# Reading a helical interface: a minibinder for ComK

A phenylalanine juts from a helix of the target, with two more close by and charged residues around the edge of the site. The target is the control of competence regulator ComK (YlbF/YmcA-like) from Alkalibaculum bacchi, possibly a single domain of it. Structures and outcomes alike are computed here, so treat each effect on binding as a plausible estimate that has not been measured.

Target sequence: MSLKAIGKAMAKELMETKEYQLMNKKRRELYAHPKLGTLVKNYEAKQVKIVNMAASPEKKQSLMTSLTKEYQGLLMTREMKEYRNAIDGFQKKTFAVFNELNVEISMIINQ

Starting binder, 80 residues: SEDESFSIREKLIEIISKLFFVVILLIIILVESDDDDDEEEEEEGGGGNSPDYQFLVNLLAITLFELEELVQEMEEEVRN

This is the structural model for those sequences.
Amino acid sequence: MSLKAIGKAMAKELMETKEYQLMNKKRRELYAHPKLGTLVKNYEAKQVKIVNMAASPEKKQSLMTSLTKEYQGLLMTREMKEYRNAIDGFQKKTFAVFNELNVEISMIINQ
Amino acid sequence: SEDESFSIREKLIEIISKLFFVVILLIIILVESDDDDDEEEEEEGGGGNSPDYQFLVNLLAITLFELEELVQEMEEEVRN
């Protein structure tokens, strides 16, 4: 089995986790929301535009701060908080896999 | 002081978490792009990428930006 095949198997397992599925579920629900759907799509499009700008990191950070203030109403909604929490939950799930490996390595070293 | 040491440690942990997340997102994006038998049953009007693929690409870009921001904040704390 190649390293690429091992990576694909790991990605497929992670895509089957409750955390990955919840992230996608919350995204789809929010994007279909009659009022909030357009707001979140516009917010994320503006984030991506700032990230991809040919500008200094300090300029990008300033623009991101201004964008956050502009969209504070969206960011305070329950739906947006649940969506962002689901993204964070998946990030933490991926990190937990790493930590499980660290625990097993520690047990081998300390026998 | 201890408050500064705690802040630096928390930033380092978050940086490591985001680095691993970047790696995972890249691998998942690769899997999504290798689906050659996915005939995209209907042509999407917007550009031929699935919504899930584009979301993952955007999330990767934002995660990398957040990672750079955290690294710069840690560099400033160490310099001072």

The binder meets the target with two helices. The first runs from the target's aromatic patch (Phe90, Phe95 and Phe98) to its Lys4 and Lys8. The second reaches from target Arg27 past Val48 to Pro57 and Gln61. Each variant is made from the best design so far and compared with it.

## Along the first helix

Q: A colleague thinks the I27N variant binds more poorly than the starting design. Do the predictions agree?

A: No, it is predicted to bind more strongly. Binder Ile27 rests against target Gly7 and Ala11, whereas asparagine keeps only Gly7. Elsewhere, binder Val31 gains target Met15, and binder Gln72 loses its packing against target Pro57. A polar side chain may suit this spot, though the contacts do not clearly explain the gain. I27N is carried forward.

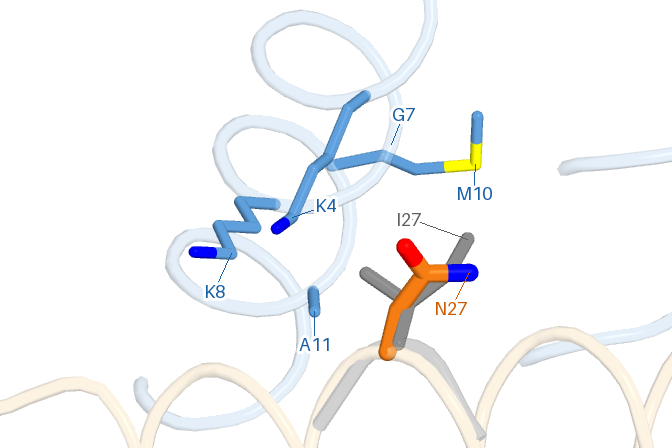
I27N, with the old side chain in gray, the new one in orange, and target residues including Gly7 and Ala11 in blue. Only one of the repeated predictions is pictured each time, with dashes for its possible hydrogen bonds; the text counts only contacts that most of the models share.

Q: Frankly, is I28K bad news for binding?

A: Yes, predicted binding suffers greatly. Binder Ile28 nestles among target Ala11, Met15, Tyr20 and Phe90. With lysine, the binder sits differently and the new side chain only grazes target Leu3. Burying a charge in this largely hydrophobic pocket probably costs too much.

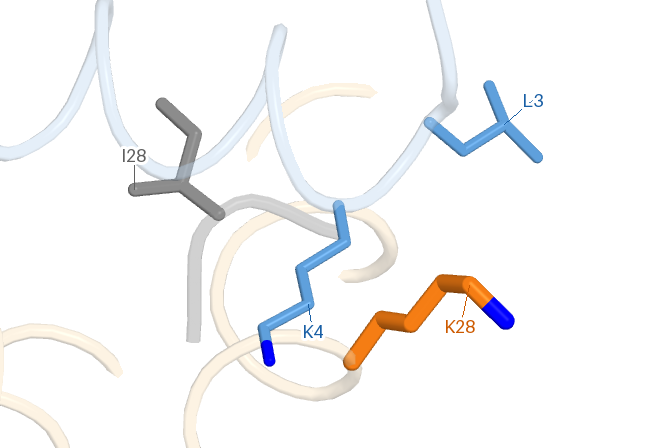
I28K near target Leu3 and Lys4, with the old binder laid onto the new pose.

Q: Where does the I13Q variant land relative to the best design so far?

A: On par in predicted binding. Binder Ile13 leans on target Phe95, which glutamine scarcely reaches. That hydrophobic contact seems to contribute little, and the replacement is not kept.

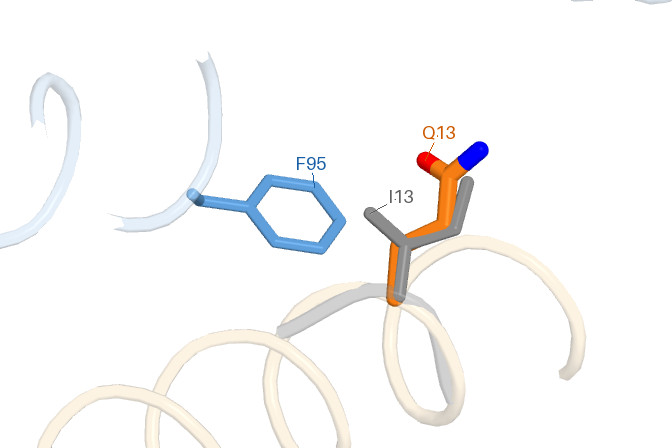
I13Q beside target Phe95.

## The aromatic contacts of both helices

Q: If I introduce F20N, F55Y, F65W and E68I, what happens to binding?

A: Predicted binding falls sharply, and the binder adopts another pose. Binder position 20 gives up target Thr94 and Phe98, and position 68 gives up target Pro57. Binder Tyr55 keeps target Met23 and Arg27 and trades packing on Tyr83 for a hydrogen bond. Binder Trp65 keeps target Val51, Lys60 and Met64 but loses Gln61. Removing the ring that covers target Phe98 is a plausible cause, although no replacement is tested alone.

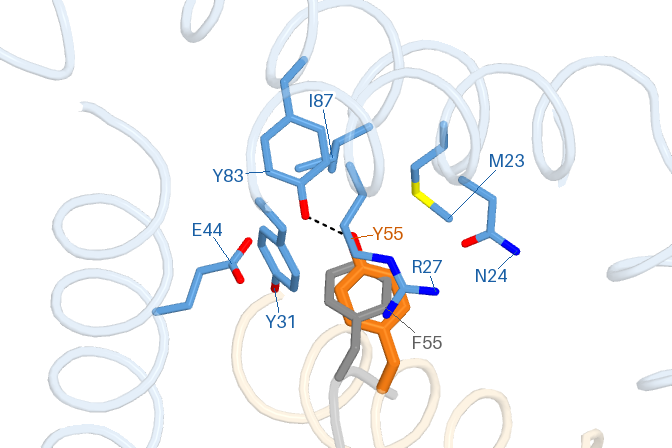
F55Y among target residues including Met23, Arg27 and Tyr83.

Q: Is the variant with F21L, Q54D, N58R and L59S predicted to be the better binder?

A: No, it is predicted to be far worse, and it docks differently. Binder Phe21 lies against target Phe90, Gln91 and Thr94, while leucine finds no lasting partner. Binder Ser59 meets target Phe90, where leucine met Ile87. Binder Arg58 still touches target Val48 but sits near the like charge of target Arg27. Binder position 54 has no stable contact either way. Lost hydrophobic bulk may unseat the binder, but the effects cannot be separated.

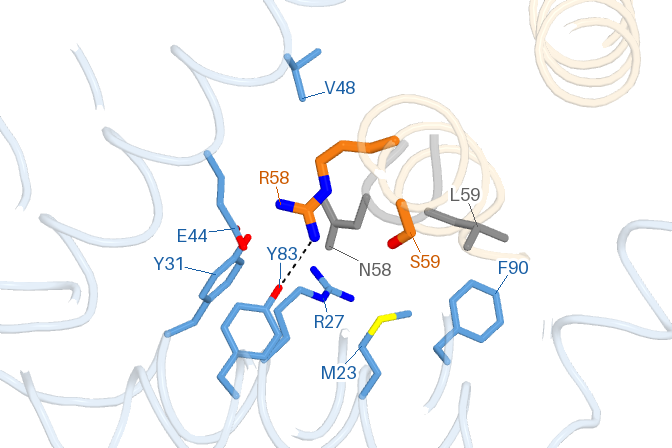
N58R and L59S near target Arg27, Val48 and Phe90, with the old binder laid onto the new pose.

Q: Does I16M improve recognition of the target?

A: No, modelled recognition is about the same. Binder Ile16 contacts target Phe98, while the more flexible methionine only brushes Phe95 and Phe98. Close packing here appears dispensable, and the variant is set aside.

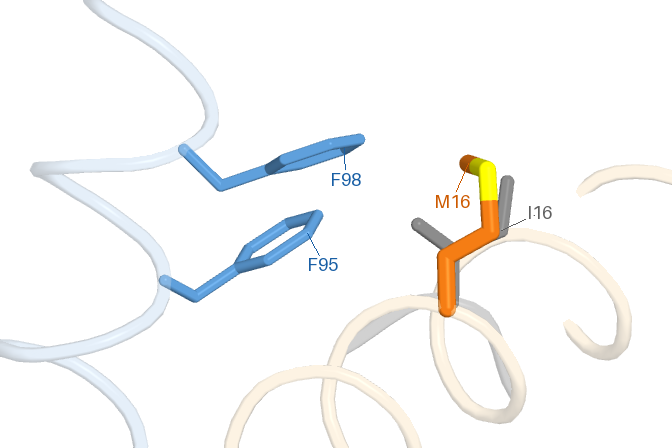
I16M beside target Phe95 and Phe98.

Q: My colleague expects F20M, D34S, L59F and I62V together to weaken binding. Is that so?

A: Yes, binding is predicted to weaken. Binder Met20 keeps target Phe98 but loses Thr94, and binder Ser34 cannot make aspartate's salt bridge to target Lys8. The shorter binder Val62 loosens from target Gln47, while binder Phe59 retains target Ile87. The hydrogen bond from binder Ser17 to target Gln91 also goes, as does the packing of binder Phe55 on target Tyr83. Several small losses may add up.

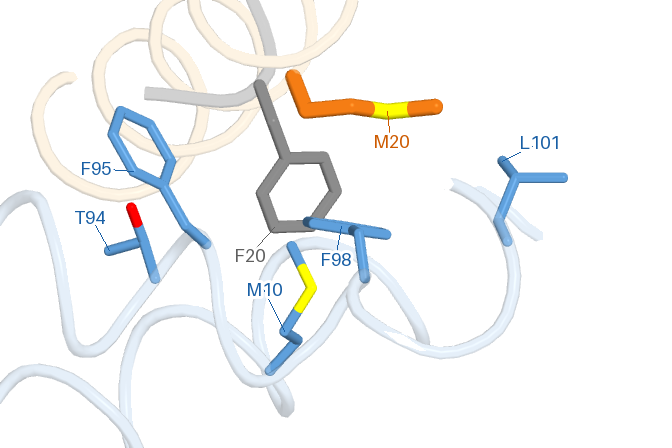
F20M near target Thr94, Phe95 and Phe98.

## The lysine edge and the neighbouring pockets

Q: Is combining E2N, N27Y, L30E and E69M bad news for binding?

A: No, the prediction is neutral. Binder Tyr27 adds target Lys8 to its Gly7 contact. Binder Glu30 forms a salt bridge with target Lys4 and lies against Lys8, which leucine only skimmed. Binder Met69 adds target Pro57 to its Gln61 contact, and binder position 2 stays out of the interface. However, binder Phe65 and Gln72 both lose target Gln61, perhaps offsetting the gains. None of these replacements is kept.

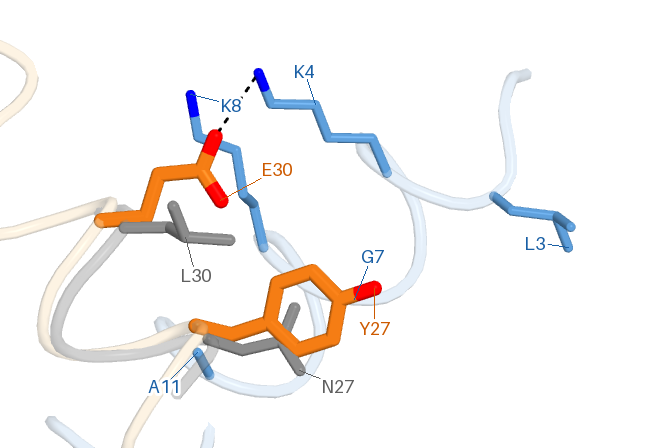
N27Y and L30E facing target Lys4, Gly7 and Lys8.

Q: Where does a variant with I28R, P51L, F55Y and F65M stand against the best design so far?

A: Far below it in predicted binding. No reliable bound arrangement emerges, so the new contacts are unknown. Beforehand, binder Ile28 fills the pocket by target Met15, binder Pro51 grazes target Arg27, and binder Phe55 and Phe65 cover the patches around target Met23 and Val51. Since I28K alone is predicted to be so damaging, another positive charge at that position is the leading suspect.

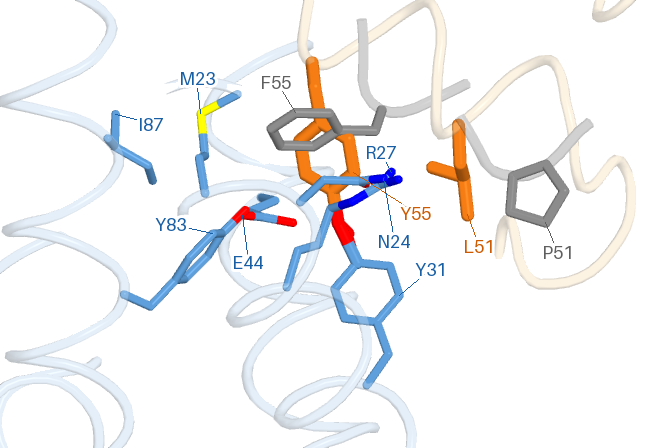
F55Y and P51L with target residues including Met23, Arg27 and Tyr83.

Q: Suppose I introduce I16G, S17Q, V31I and D34E. What happens to binding?

A: Predicted binding increases. Binder Gln17 reaches further than serine, keeping target Phe95, adding Phe98 and hydrogen bonding to Asn99. Binder Lys18 takes over the hydrogen bond to target Gln91. Binder Ile31 keeps target Lys8, Lys12 and Met15 and adds Ala11, which binder Ile28 releases. Binder Glu34 preserves the salt bridge to target Lys8, though not the packing, while binder Gly16 hardly meets target Phe98.

Binder Phe20 also gains target Val97, and binder Phe55 gains target Ile87. The longer side chains may improve the overall fit, but none can take the credit alone. All four replacements join I27N in the best design so far.

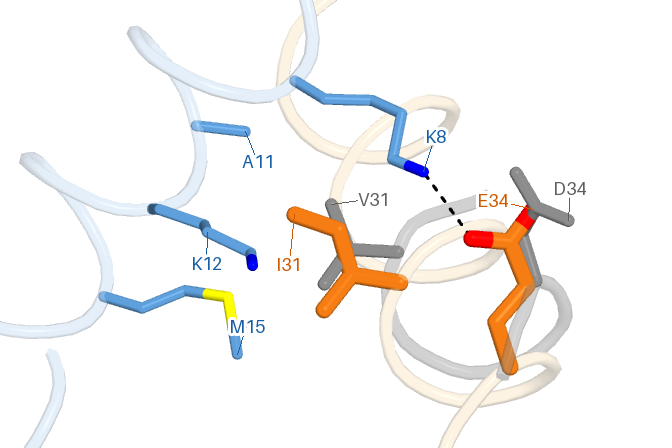
V31I and D34E against target Lys8, Ala11, Lys12 and Met15.

## Along the second helix

Q: Is the E69N variant predicted to be the better binder here?

A: No, it is predicted to be comparable. Like glutamate, binder Asn69 touches target Gln61. It adds a hydrogen bond to that residue while binder Gln72 loses its own, which looks like an even exchange. Glu69 stays in the binder.

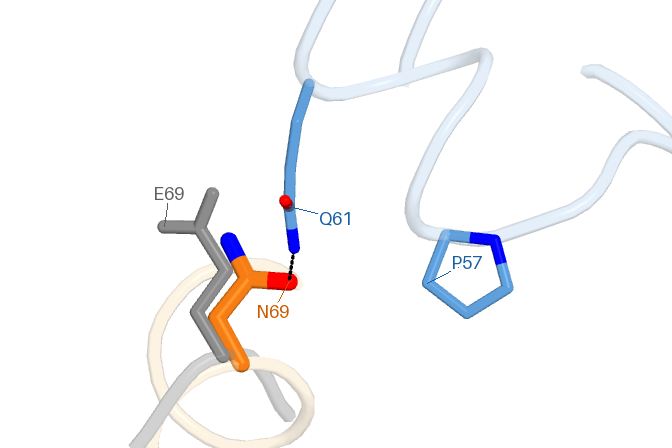
E69N beside target Pro57 and Gln61.

Q: Do S50K, N58R, A61P and E66Q confer improved recognition of the target?

A: No, computed recognition worsens. Binder Arg58 keeps target Val48 and adds a hydrogen bond to Tyr31 and a salt bridge to Glu44. Binder Pro61 presses on target Val48, where alanine only grazed Val51. The binder's loop position 50 stays free, and its position 66 still just skims target Gln91. Binder Glu32 gains target Met15 and Tyr20, binder Asp52 gains packing on target Arg27, and binder Gln72 loses its hydrogen bond to target Gln61.

These contacts do not explain the decline. Proline lacks the backbone hydrogen that a helix needs, so it may strain the second helix.

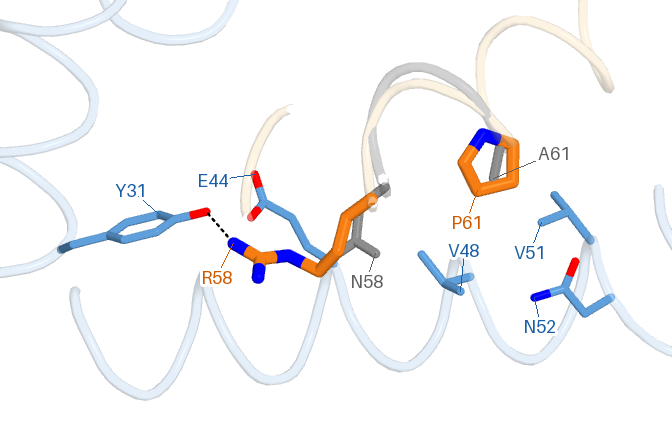
N58R and A61P near target Tyr31, Glu44, Val48 and Val51.

Q: Is it true, as a colleague suggests, that the variant with E2N, E69M, Q72I and E73Q binds more poorly?

A: No, predicted binding is comparable. Binder Met69 again spans target Pro57 and Gln61. Binder Ile72 keeps target Pro57 but cannot hydrogen bond to Gln61, and binder Phe65 loses target Met64. Binder positions 2 and 73 make no lasting contact before or after. This end of the interface seems to accept polar and nonpolar side chains alike. The variant is not kept.

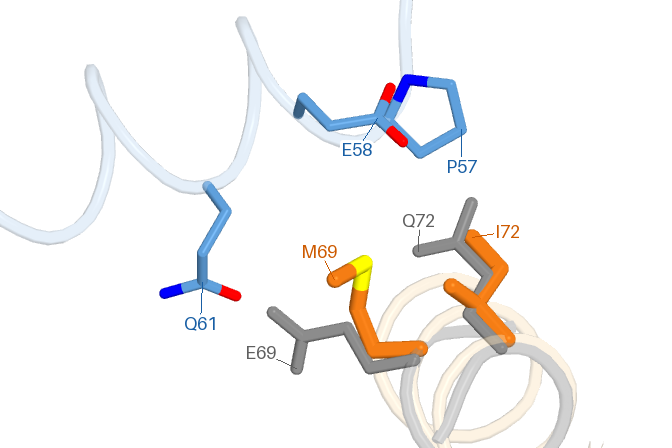
Q72I and E69M beside target Pro57, Glu58 and Gln61.

## The centre of the site and its flanks

Q: Plainly put, are K18E, F20I, F21L and L30F bad news for binding?

A: Yes, binding is expected to suffer badly. Binder Glu18 loses lysine's hydrogen bond to target Gln91. Binder Phe20 spans target Met10, Thr94, Val97 and Phe98, of which isoleucine keeps only Phe98. Binder Leu21 exchanges target Phe90 for Phe95, and binder Phe30 loses leucine's contact with target Lys8. The smaller side chains at 20 and 21 probably cannot cover what the rings do, though the charge reversal may also matter.

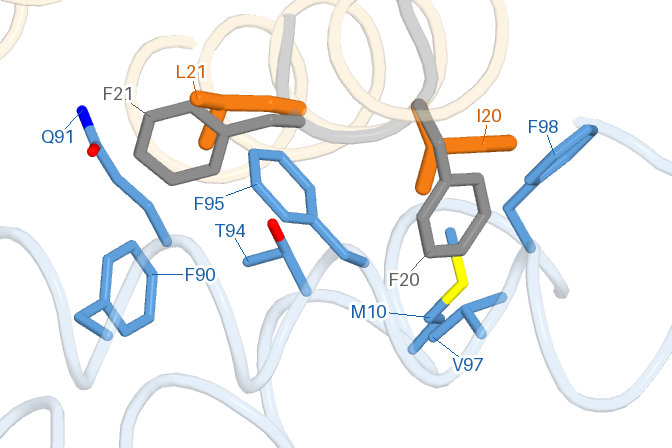
F21L and F20I among target residues including Met10, Phe90, Thr94 and Phe98.

Q: Where does the variant with K18E, L30R, I31V and E68L land?

A: Its predicted binding is far below that of the best design so far, with no dependable pose to inspect. Beforehand, binder Lys18 bonds to target Gln91, binder Leu30 and Ile31 both touch target Lys8, and binder Glu68 brushes target Pro57. Arginine at 30 might repel the target's lysines, and valine at 31 offers less bulk. K18E again accompanies a large decline, but its share is unknown.

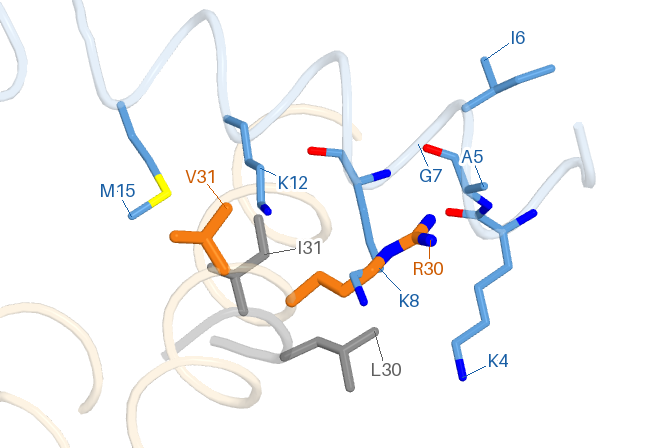
I31V and L30R near target Lys4, Lys8, Lys12 and Met15, with the variant laid onto the earlier design's pose.

Q: What happens to binding if I introduce N58R alone?

A: Predicted binding stays put. Binder Arg58 keeps asparagine's contact with target Val48 and again bonds to target Tyr31 and Glu44. The cost of shedding water and fixing a long side chain may cancel those gains, and the replacement is not kept. This suggests that the earlier declines involving N58R depend on the replacements that accompany it.

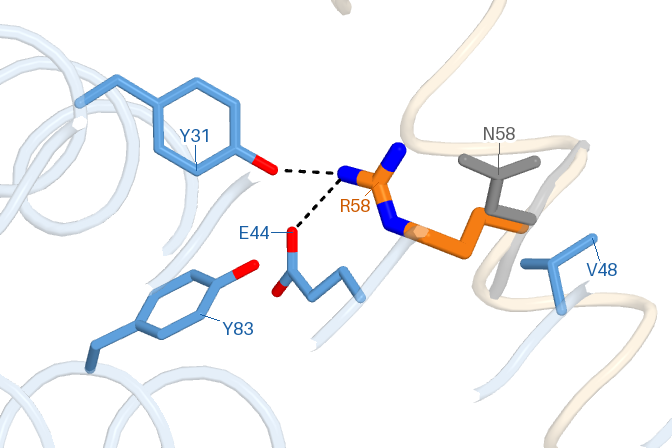
N58R with target Tyr31, Glu44, Val48 and Tyr83.

## The whole interface

The best design overall carries I16G, S17Q, I27N, V31I and D34E. It is predicted to bind better than the start, and its interface is modelled with confidence.

Final binder: SEDESFSIREKLIEIGQKLFFVVILLNIILIESEDDDDEEEEEEGGGGNSPDYQFLVNLLAITLFELEELVQEMEEEVRN

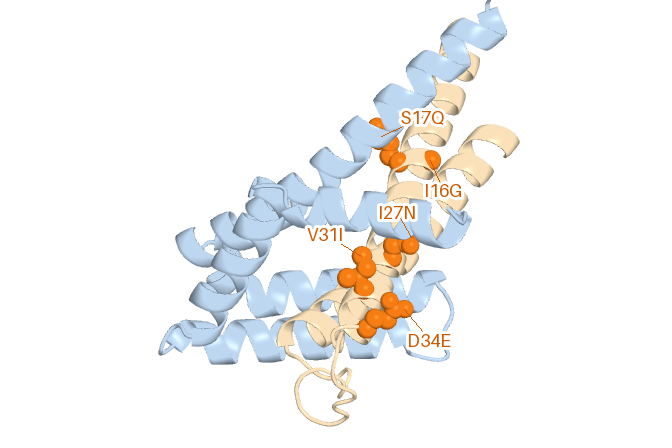
The final complex, with the target in pale blue, the binder in pale orange and the side chains that differ from the start as orange spheres.

The predictions favor a hydrophobic core on the binder's first helix. The clearest case is Ile28, set against target Met15, Tyr20 and Phe90. Aromatic rings at binder positions 20 and 21 also appear important for covering the target from Phe90 to Phe98, although that evidence comes from combined replacements. On the second helix, the best design retains Phe55, Leu59, Ile62 and Phe65 for packing, none of them tested alone.

Around this core, the predictions favor asparagine over isoleucine at binder position 27. They also favor Gly16, Gln17, Ile31 and Glu34 as a group, which brings a hydrogen bond to target Asn99 and packing near target Ala11, keeps an acid beside target Lys8, and has binder Lys18 bonding to target Gln91. Binder positions 13, 16, 58, 69 and 72 tolerate some change, and extra polar contacts at the edges do not by themselves raise predicted binding.

Above all, the predictions argue against a positive charge at binder position 28. With less certainty, they argue against smaller side chains at 20 and 21, an acid at 18 and proline within the second helix.